# Side-chain variants of a minibinder against serine hydrolase FSH

Target, serine hydrolase FSH from Pentapetalae (possibly a single domain): MENQIQLEKPRILCLHGSRSSGLILRNEIQNRWPETVLEKLDLVFLNGAYPVQGKSGVEELYDPPYYEWFQANVDFSEFTNFEECVAYIEDYMANNGPFDGFLGFSQGAVLTAALPGMQNEN

Starting minibinder, 64 residues: LNYPAIYVIPKKDEDGNPADSTIIISEDENGKPIARIVGDENDELEPLEDVIDKAVERFRKARQ

Predicted starting complex, target first:
């Protein structure tokens, strides 16, 4: 008894945390989130541009490679590669879109908070 | 998963202008995902599926 309203899913670009990956995030979400949520969203996973060695707690459960999106100094007053990371994501979206929204963890959450203001240019 | 997570999906505001639903996602003590929508009248953490149902409904209405 499906109705036509259930055919449209928002397409969501998913941004993993530091020292993680798109594959790791997909596996974590698929294992932990209810199927009723997963059925309503079209989730697409992107890797951060910068490979890293993982020491953040996922390396015991998941094999490398691991990535990050940008780097921050010790007191978080400066970010390195943040604008480059935004450009990387925007280029991905231009080639693979359209996307309706974002889902982010850790560094990905920072980007998710920043990116919607820029999405209006798409 | 490194919670809290942020999920952003389009809606329309009360004036009919484009806006976003911003959803904060975490886990309860049993590892079950819970969430709230920033700025909603009910600011309590709810099961993620209930929050996503509301957010997706708002998204679909915004596209009408």
């Amino acid at each position: 008894m499906e109705n036509q309203i259930q055919l449209e899913k928002p397409r969501i670009l998913c941004l993993h945390g530091s020292r993680s990956s798109g594959l790791i995030l997909r596996n974590e979400i698929q294992n932990r989130w209810p199927e009723t949520v997963l059925e309503k969203l079209d989730l697409v996973f992107l890797n951060g541009a910068y490979p890293v060695q993982g020491k953040s707690g996922v390396e015991e459960l998941y094999d490398p490679p691991y990535y990050e999106w940008f780097q921050a100094n010790v007191d978080f007053s400066e970010f390195t590669n943040f604008e480059e990371c935004v450009a990387y994501i925007e280029d991905y979206m231009a080639n693979n879109g359209p996307f309706d929204g974002f889902l982010g963890f850790s560094q990905g959450a920072v980007l998710t908070a920043a990116l919607p203001g820029m999405q209006n240019e798409n | 998963l490194n919670y809290p997570a942020i999920y952003v999906i389009p809606k329309k505001d009360e004036d009919g202008n484009p806006a976003d639903s911003t959803i904060i996602i975490s886990e309860d003590e049993n590892g079950k995902p819970i969430a709230r929508i920033v700025g909603d009248e009910n600011d309590e953490l709810e099961p993620l599926e209930d929050v996503i149902d509301k957010a997706v409904e708002r998204f679909r209405k915004a596209r009408q």

The site centred on the target strand spanning G101 to F105. The binder's first strand paired with it, forming backbone hydrogen bonds from I6 to target G104 and from V8 to target F102. Between these, binder Y7 faced target I12, L41 and L103. The binder's helix covered target W33, V37 and L41 and continued toward target loop residues E8, K9, P10 and D100.

All structures and binding effects described here were computed, and none was measured. Each trial altered the parent sequence, meaning the best design up to that point.

## Trial 1: A5→G and I6→A

With A5→G and I6→A, the design was expected to bind about as well as the parent sequence, which was kept. G5 only grazed target F105, and A6 held its backbone bond to target G104 but no longer reached A109 or T112. Binder L1 and Y3 also lost contacts. The tolerance suggested that backbone pairing mattered more here than side-chain bulk.

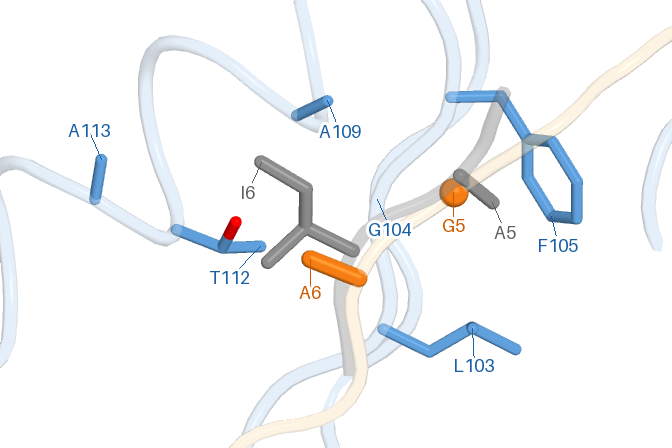
Binder changes A5→G and I6→A near target G104, F105, A109 and T112, with old side chains gray, new ones orange and target residues blue. Each close-up shows one of several predicted models, with close polar atoms joined by dashes; the text goes by what most predictions agree on, which may be fewer bonds.

## Trial 2: Y7→M

Y7→M was expected to give a much stronger binder, and the variant became the parent sequence. Tyrosine had rested against target I12, L41 and L103; methionine kept the leucines and exchanged I12 for W33. Binder D53 also settled against target K40. A flexible, unbranched side chain probably fitted this hydrophobic patch better than a rigid ring with a polar hydroxyl.

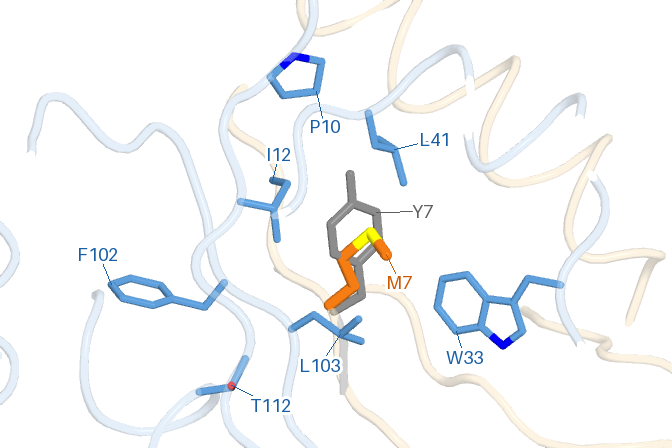
Binder change Y7→M among target I12, W33, L41 and L103.

## Trial 3: F59→W

The helix change F59→W left predicted binding about level and was not adopted. Tryptophan covered target E8, K9, P10 and D100, just as phenylalanine had. Elsewhere, binder E49 and R60 gained contacts while I9 lost its own. This loop surface appeared to accept either aromatic ring.

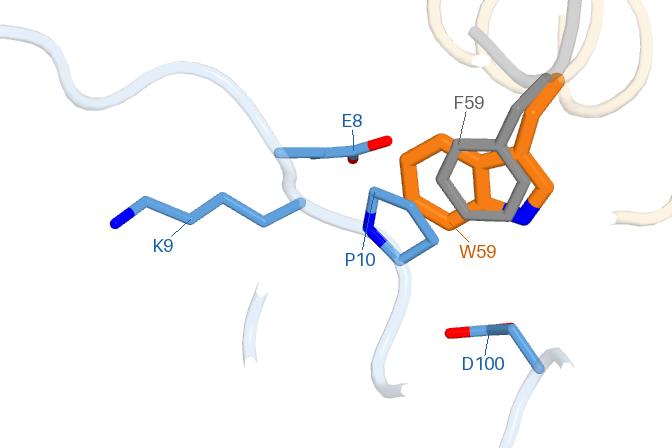
Binder change F59→W beside target E8, K9, P10 and D100.

## Trial 4: F59→V and R63→H

A much weaker binder was expected from F59→V with R63→H, so the parent sequence stood. Valine still touched target P10 and D100 but fell short of E8 and K9. Histidine replaced arginine's salt bridges to target E8 and D100 with a hydrogen bond to D100. Binder M7 also parted from target W33 and L41. Lost aromatic surface, lost charge and disturbed strand packing could all have contributed.

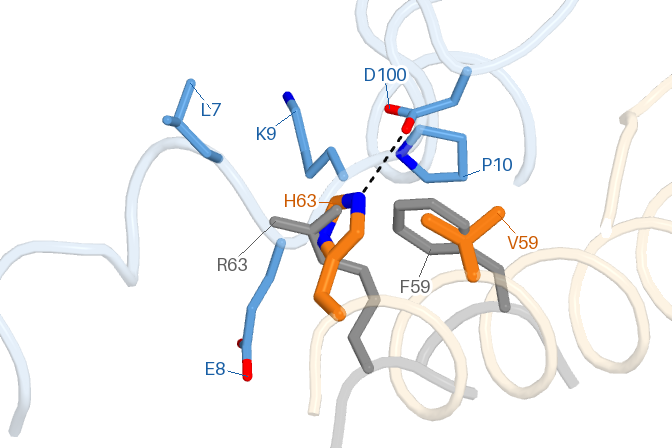
Binder changes F59→V and R63→H near target E8, K9, P10 and D100.

## Trial 5: M7→W

The M7→W variant was expected to be a far weaker binder and was set aside. Tryptophan met target I12 and L41 but gave up methionine's contacts with W33 and L103. As with tyrosine, a bulky ring seemed poorly matched to this space, implying that hydrophobicity alone was not enough.

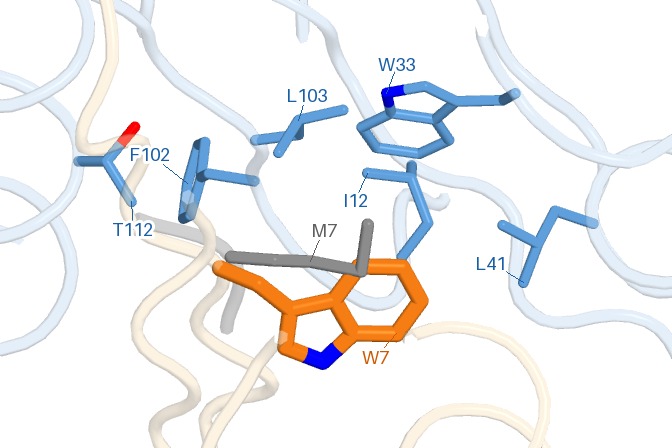
Binder change M7→W among target I12, W33, L41 and L103.

## Trial 6: E49→H

E49→H made no appreciable difference to expected binding, and the parent sequence was retained. Both glutamate and histidine merely brushed target T36 and V37. With so little contact, this helix position apparently had no need of its negative charge.

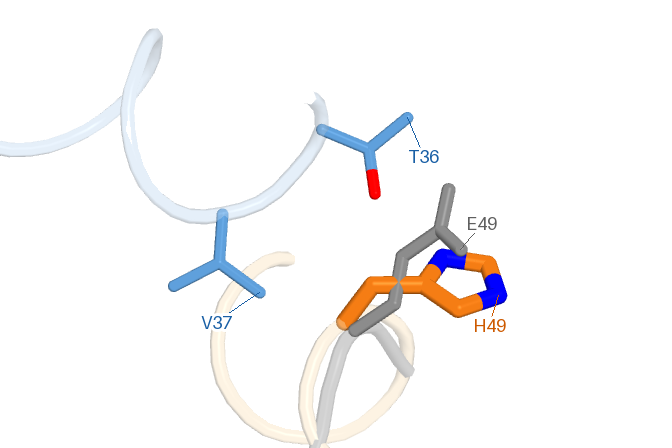
Binder change E49→H beside target T36 and V37.

## Trial 7: V8→A

After V8→A, the design was expected to be a comparable binder, and valine stayed. Alanine lost the side-chain contacts with target T112 and P116 but preserved the backbone bond to F102. As at position 6, the main chain seemed to supply the more important interaction.

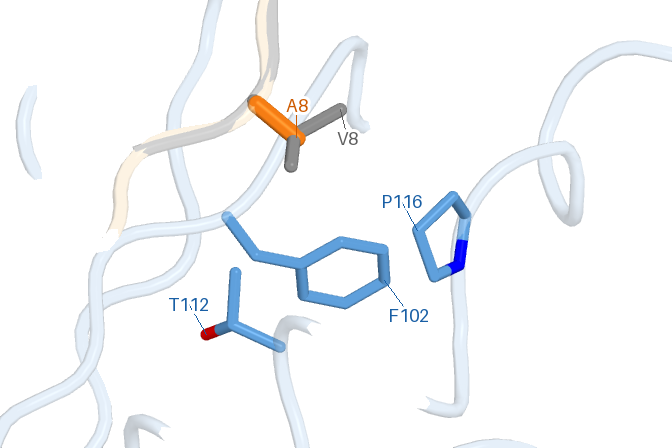
Binder change V8→A near target F102, T112 and P116.

## Trial 8: D20→H and E49→N

Together, D20→H and E49→N were expected to give neither a stronger nor a weaker binder, and they were not carried forward. Position 20, on the second strand, remained at the fringe of the site near target P116. N49 engaged more closely than glutamate, hydrogen bonding to target T36 and K40 and leaning on V37. Such polar bonds may have done little more than replace bonds to water.

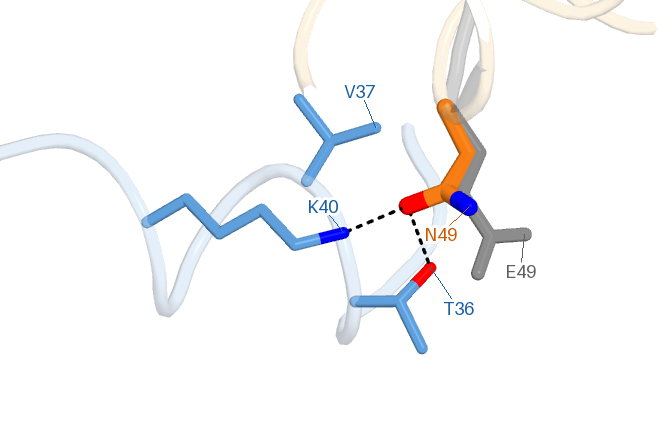
Binder change E49→N beside target T36, V37 and K40.

## Trial 9: E49→D

Predicted binding was essentially unchanged by E49→D, leaving the parent sequence in place. The shorter acid formed a hydrogen bond with target T36, which glutamate had only skimmed. Again, an added polar contact here brought no evident benefit.

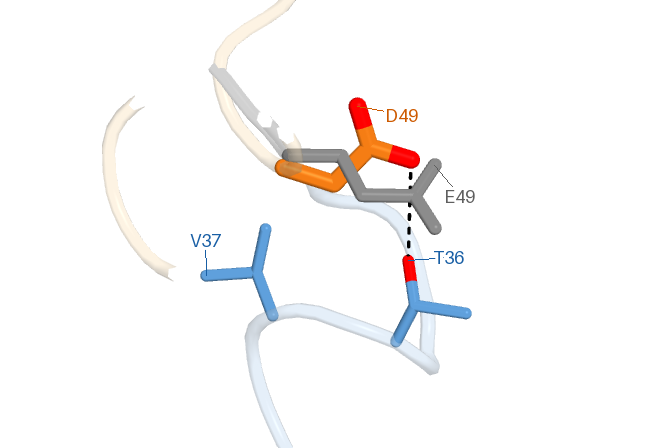
Binder change E49→D next to target T36 and V37.

## Trial 10: V8→I

V8→I was expected to yield a binder of similar strength and was not kept. Isoleucine reproduced valine's backbone bond to target F102 and its contacts with T112 and P116. Alongside the alanine result, this suggested little preference among these aliphatic side chains.

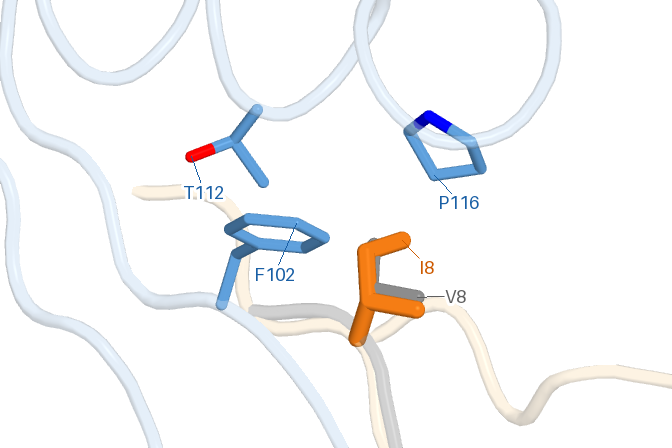
Binder change V8→I near target F102, T112 and P116.

## Trial 11: L1→S and R63→K

The variant carrying L1→S and R63→K was expected to be a stronger binder and became the parent sequence. Serine kept the backbone bond to target E28 and the contact with F105, while trading leucine's packing against E28 and R32 for a side-chain hydrogen bond to E28. Lysine retained the salt bridge to target D100 but let go of E8. A small polar residue may have suited the charged surroundings of position 1, although neither change was tested alone.

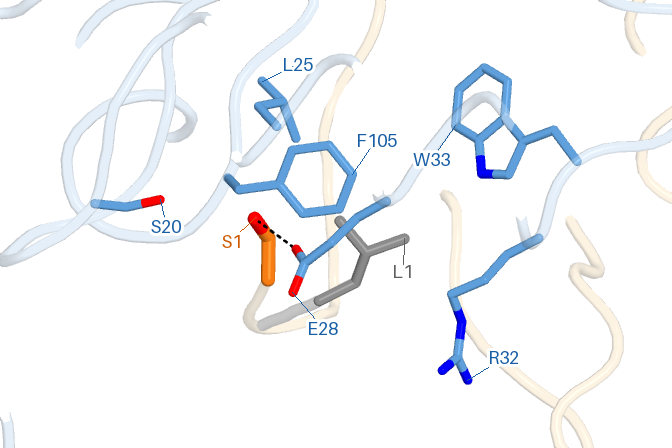
Binder change L1→S near target E28, R32 and F105.

## Trial 12: S1→L and M7→I

Combining S1→L with M7→I was expected to produce a weaker binder, and both were dropped. Leucine regained its packing against target E28 and R32 at the cost of serine's side-chain hydrogen bond. Isoleucine touched target I12 and L103 but missed W33 and L41, perhaps because its branched chain lacked methionine's reach. Either change, or both, could have caused the decline.

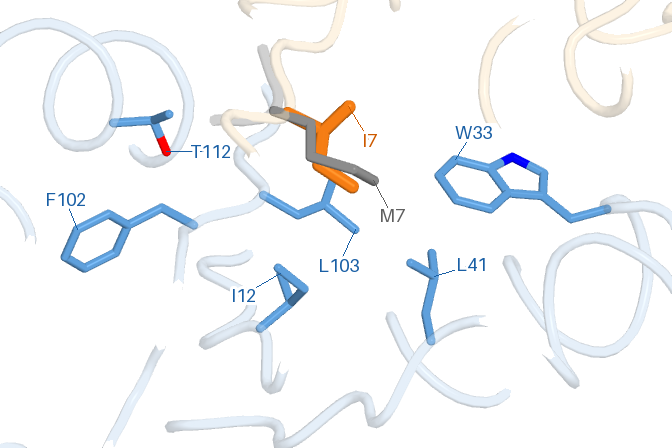
Binder change M7→I among target I12, W33, L41 and L103.

## Trial 13: M7→W

M7→W, now made alongside S1 and K63, was again expected to give a much weaker binder, so methionine remained. Tryptophan once more kept target L41 and exchanged W33 and L103 for I12. Further along the strand, binder I9 lost target P10 and binder P10 lost target D100, as had also happened in trial 5. The large ring may therefore have displaced the neighbouring stretch of strand.

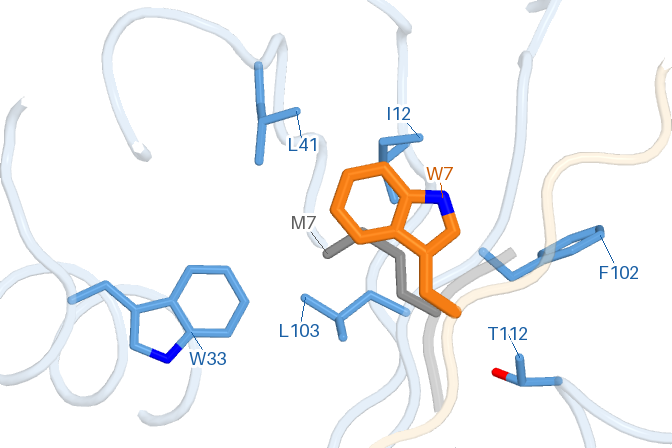
Binder change M7→W with target I12, W33, L41 and L103 around it.

## Trial 14: Y3→M

The loop change Y3→M was expected to leave binding much as it was, and it was not adopted. Tyrosine's hydrogen bond to target W33 and contact with F105 gave way to a contact with S106. The tyrosine interactions thus appeared replaceable.

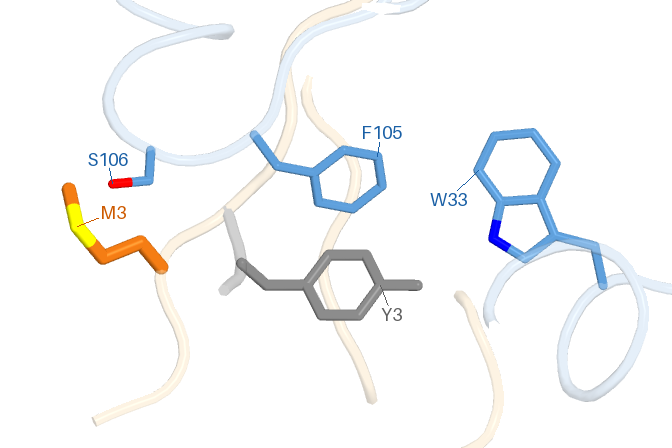
Binder change Y3→M near target W33, F105 and S106.

## Trial 15: E49→L and K63→D

With E49→L and K63→D, expected binding roughly matched that of the parent sequence, which was retained. Leucine lay against target T36, V37 and K40, where glutamate had made little contact. Aspartate lost the salt bridge to target D100 and sat near the like charge of E8, while binder M7 lost touch with target L41. Better packing may have offset poorer electrostatics, or both effects may have been small.

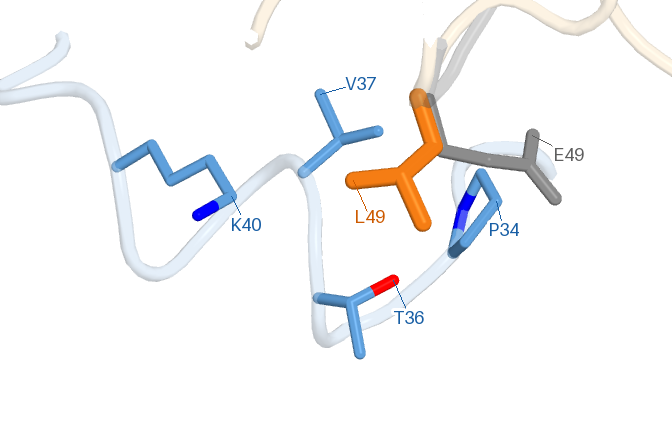
Binder change E49→L beside target T36, V37 and K40.

## Trial 16: P10→Y and F59→V

A weaker binder was expected when P10→Y accompanied F59→V, and neither was kept. Binder P10 had rested on target D100; tyrosine added a backbone hydrogen bond to that residue and contacts with target G101 and F102. V59, however, had no consistent hold on the loops that phenylalanine had covered, and binder M7 and I9 lost target L41 and P10, respectively. Read with trial 4, this pointed to a role for the ring at position 59, although F59→V was never isolated.

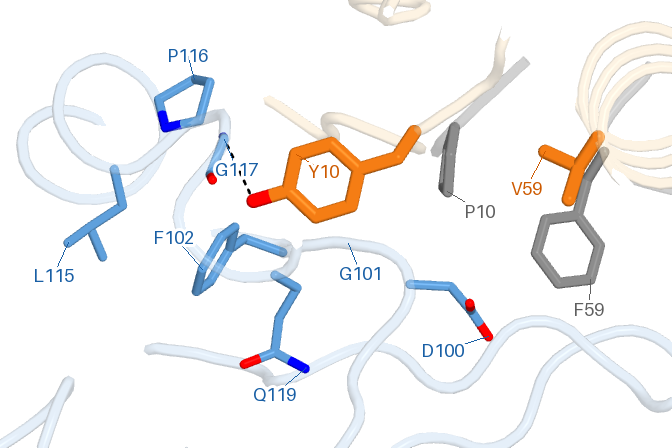
Binder changes P10→Y and F59→V with target D100, G101 and F102.

## Trial 17: I9→Q and P10→K

The pair I9→Q and P10→K was expected to make a weaker binder, and the parent sequence stood. Glutamine lost isoleucine's nonpolar contact with target P10, and binder M7 slipped from target L41. Lysine gained a backbone bond to target D100, a contact with G101 and a hydrogen bond to Q119. These additions possibly failed to repay the lost hydrophobic packing or the rigidity of proline.

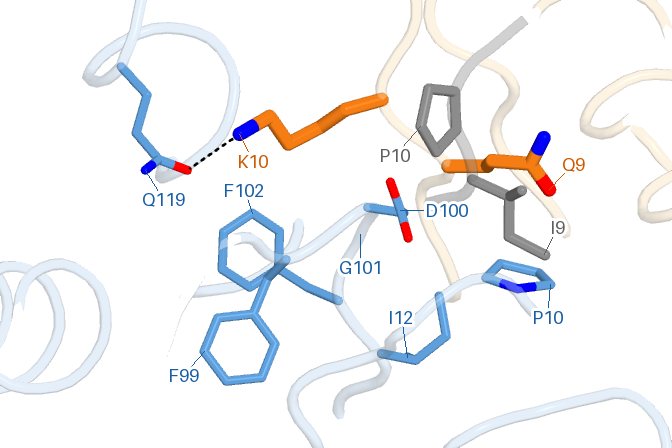
Binder changes I9→Q and P10→K near target P10, D100, G101 and Q119.

## The resulting design

The best design overall came from trial 11 and carried L1→S, Y7→M and R63→K. It was expected to be a much stronger binder than the starting design, and its interface was modelled with confidence.

Final sequence: SNYPAIMVIPKKDEDGNPADSTIIISEDENGKPIARIVGDENDELEPLEDVIDKAVERFRKAKQ

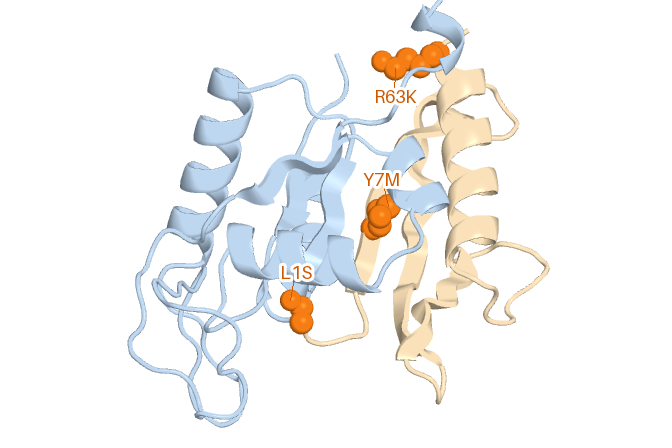
The whole final complex, with the target pale blue, the binder pale orange and side chains differing from the start as orange spheres.

## What the predictions favored for this target

The favored binder paired a strand with target F102 and G104 and placed methionine at position 7, against target W33, L41 and L103. This was the clearest side-chain preference: tyrosine and tryptophan were predicted to bind far more weakly, and isoleucine appeared only in a losing pair. Binder positions 6 and 8 kept their backbone bonds even as alanine.

On the helix, the predictions favored an aromatic residue at binder position 59, either phenylalanine or tryptophan, over target E8, K9, P10 and D100. Serine at binder position 1 and lysine at 63 were favored as a pair, facing target E28 and D100. Binder I25, P33, L48, I52 and V56 supplied further nonpolar contact, and binder E27 and D53 formed salt bridges with target R32 and K40, but none of these was varied.

Binder position 3 tolerated methionine, and extra hydrogen bonds from position 49 brought no predicted gain. The predictions argued most firmly against a bulky ring at position 7 and, on the weaker evidence of paired changes, against shrinking position 59 or making both 9 and 10 polar.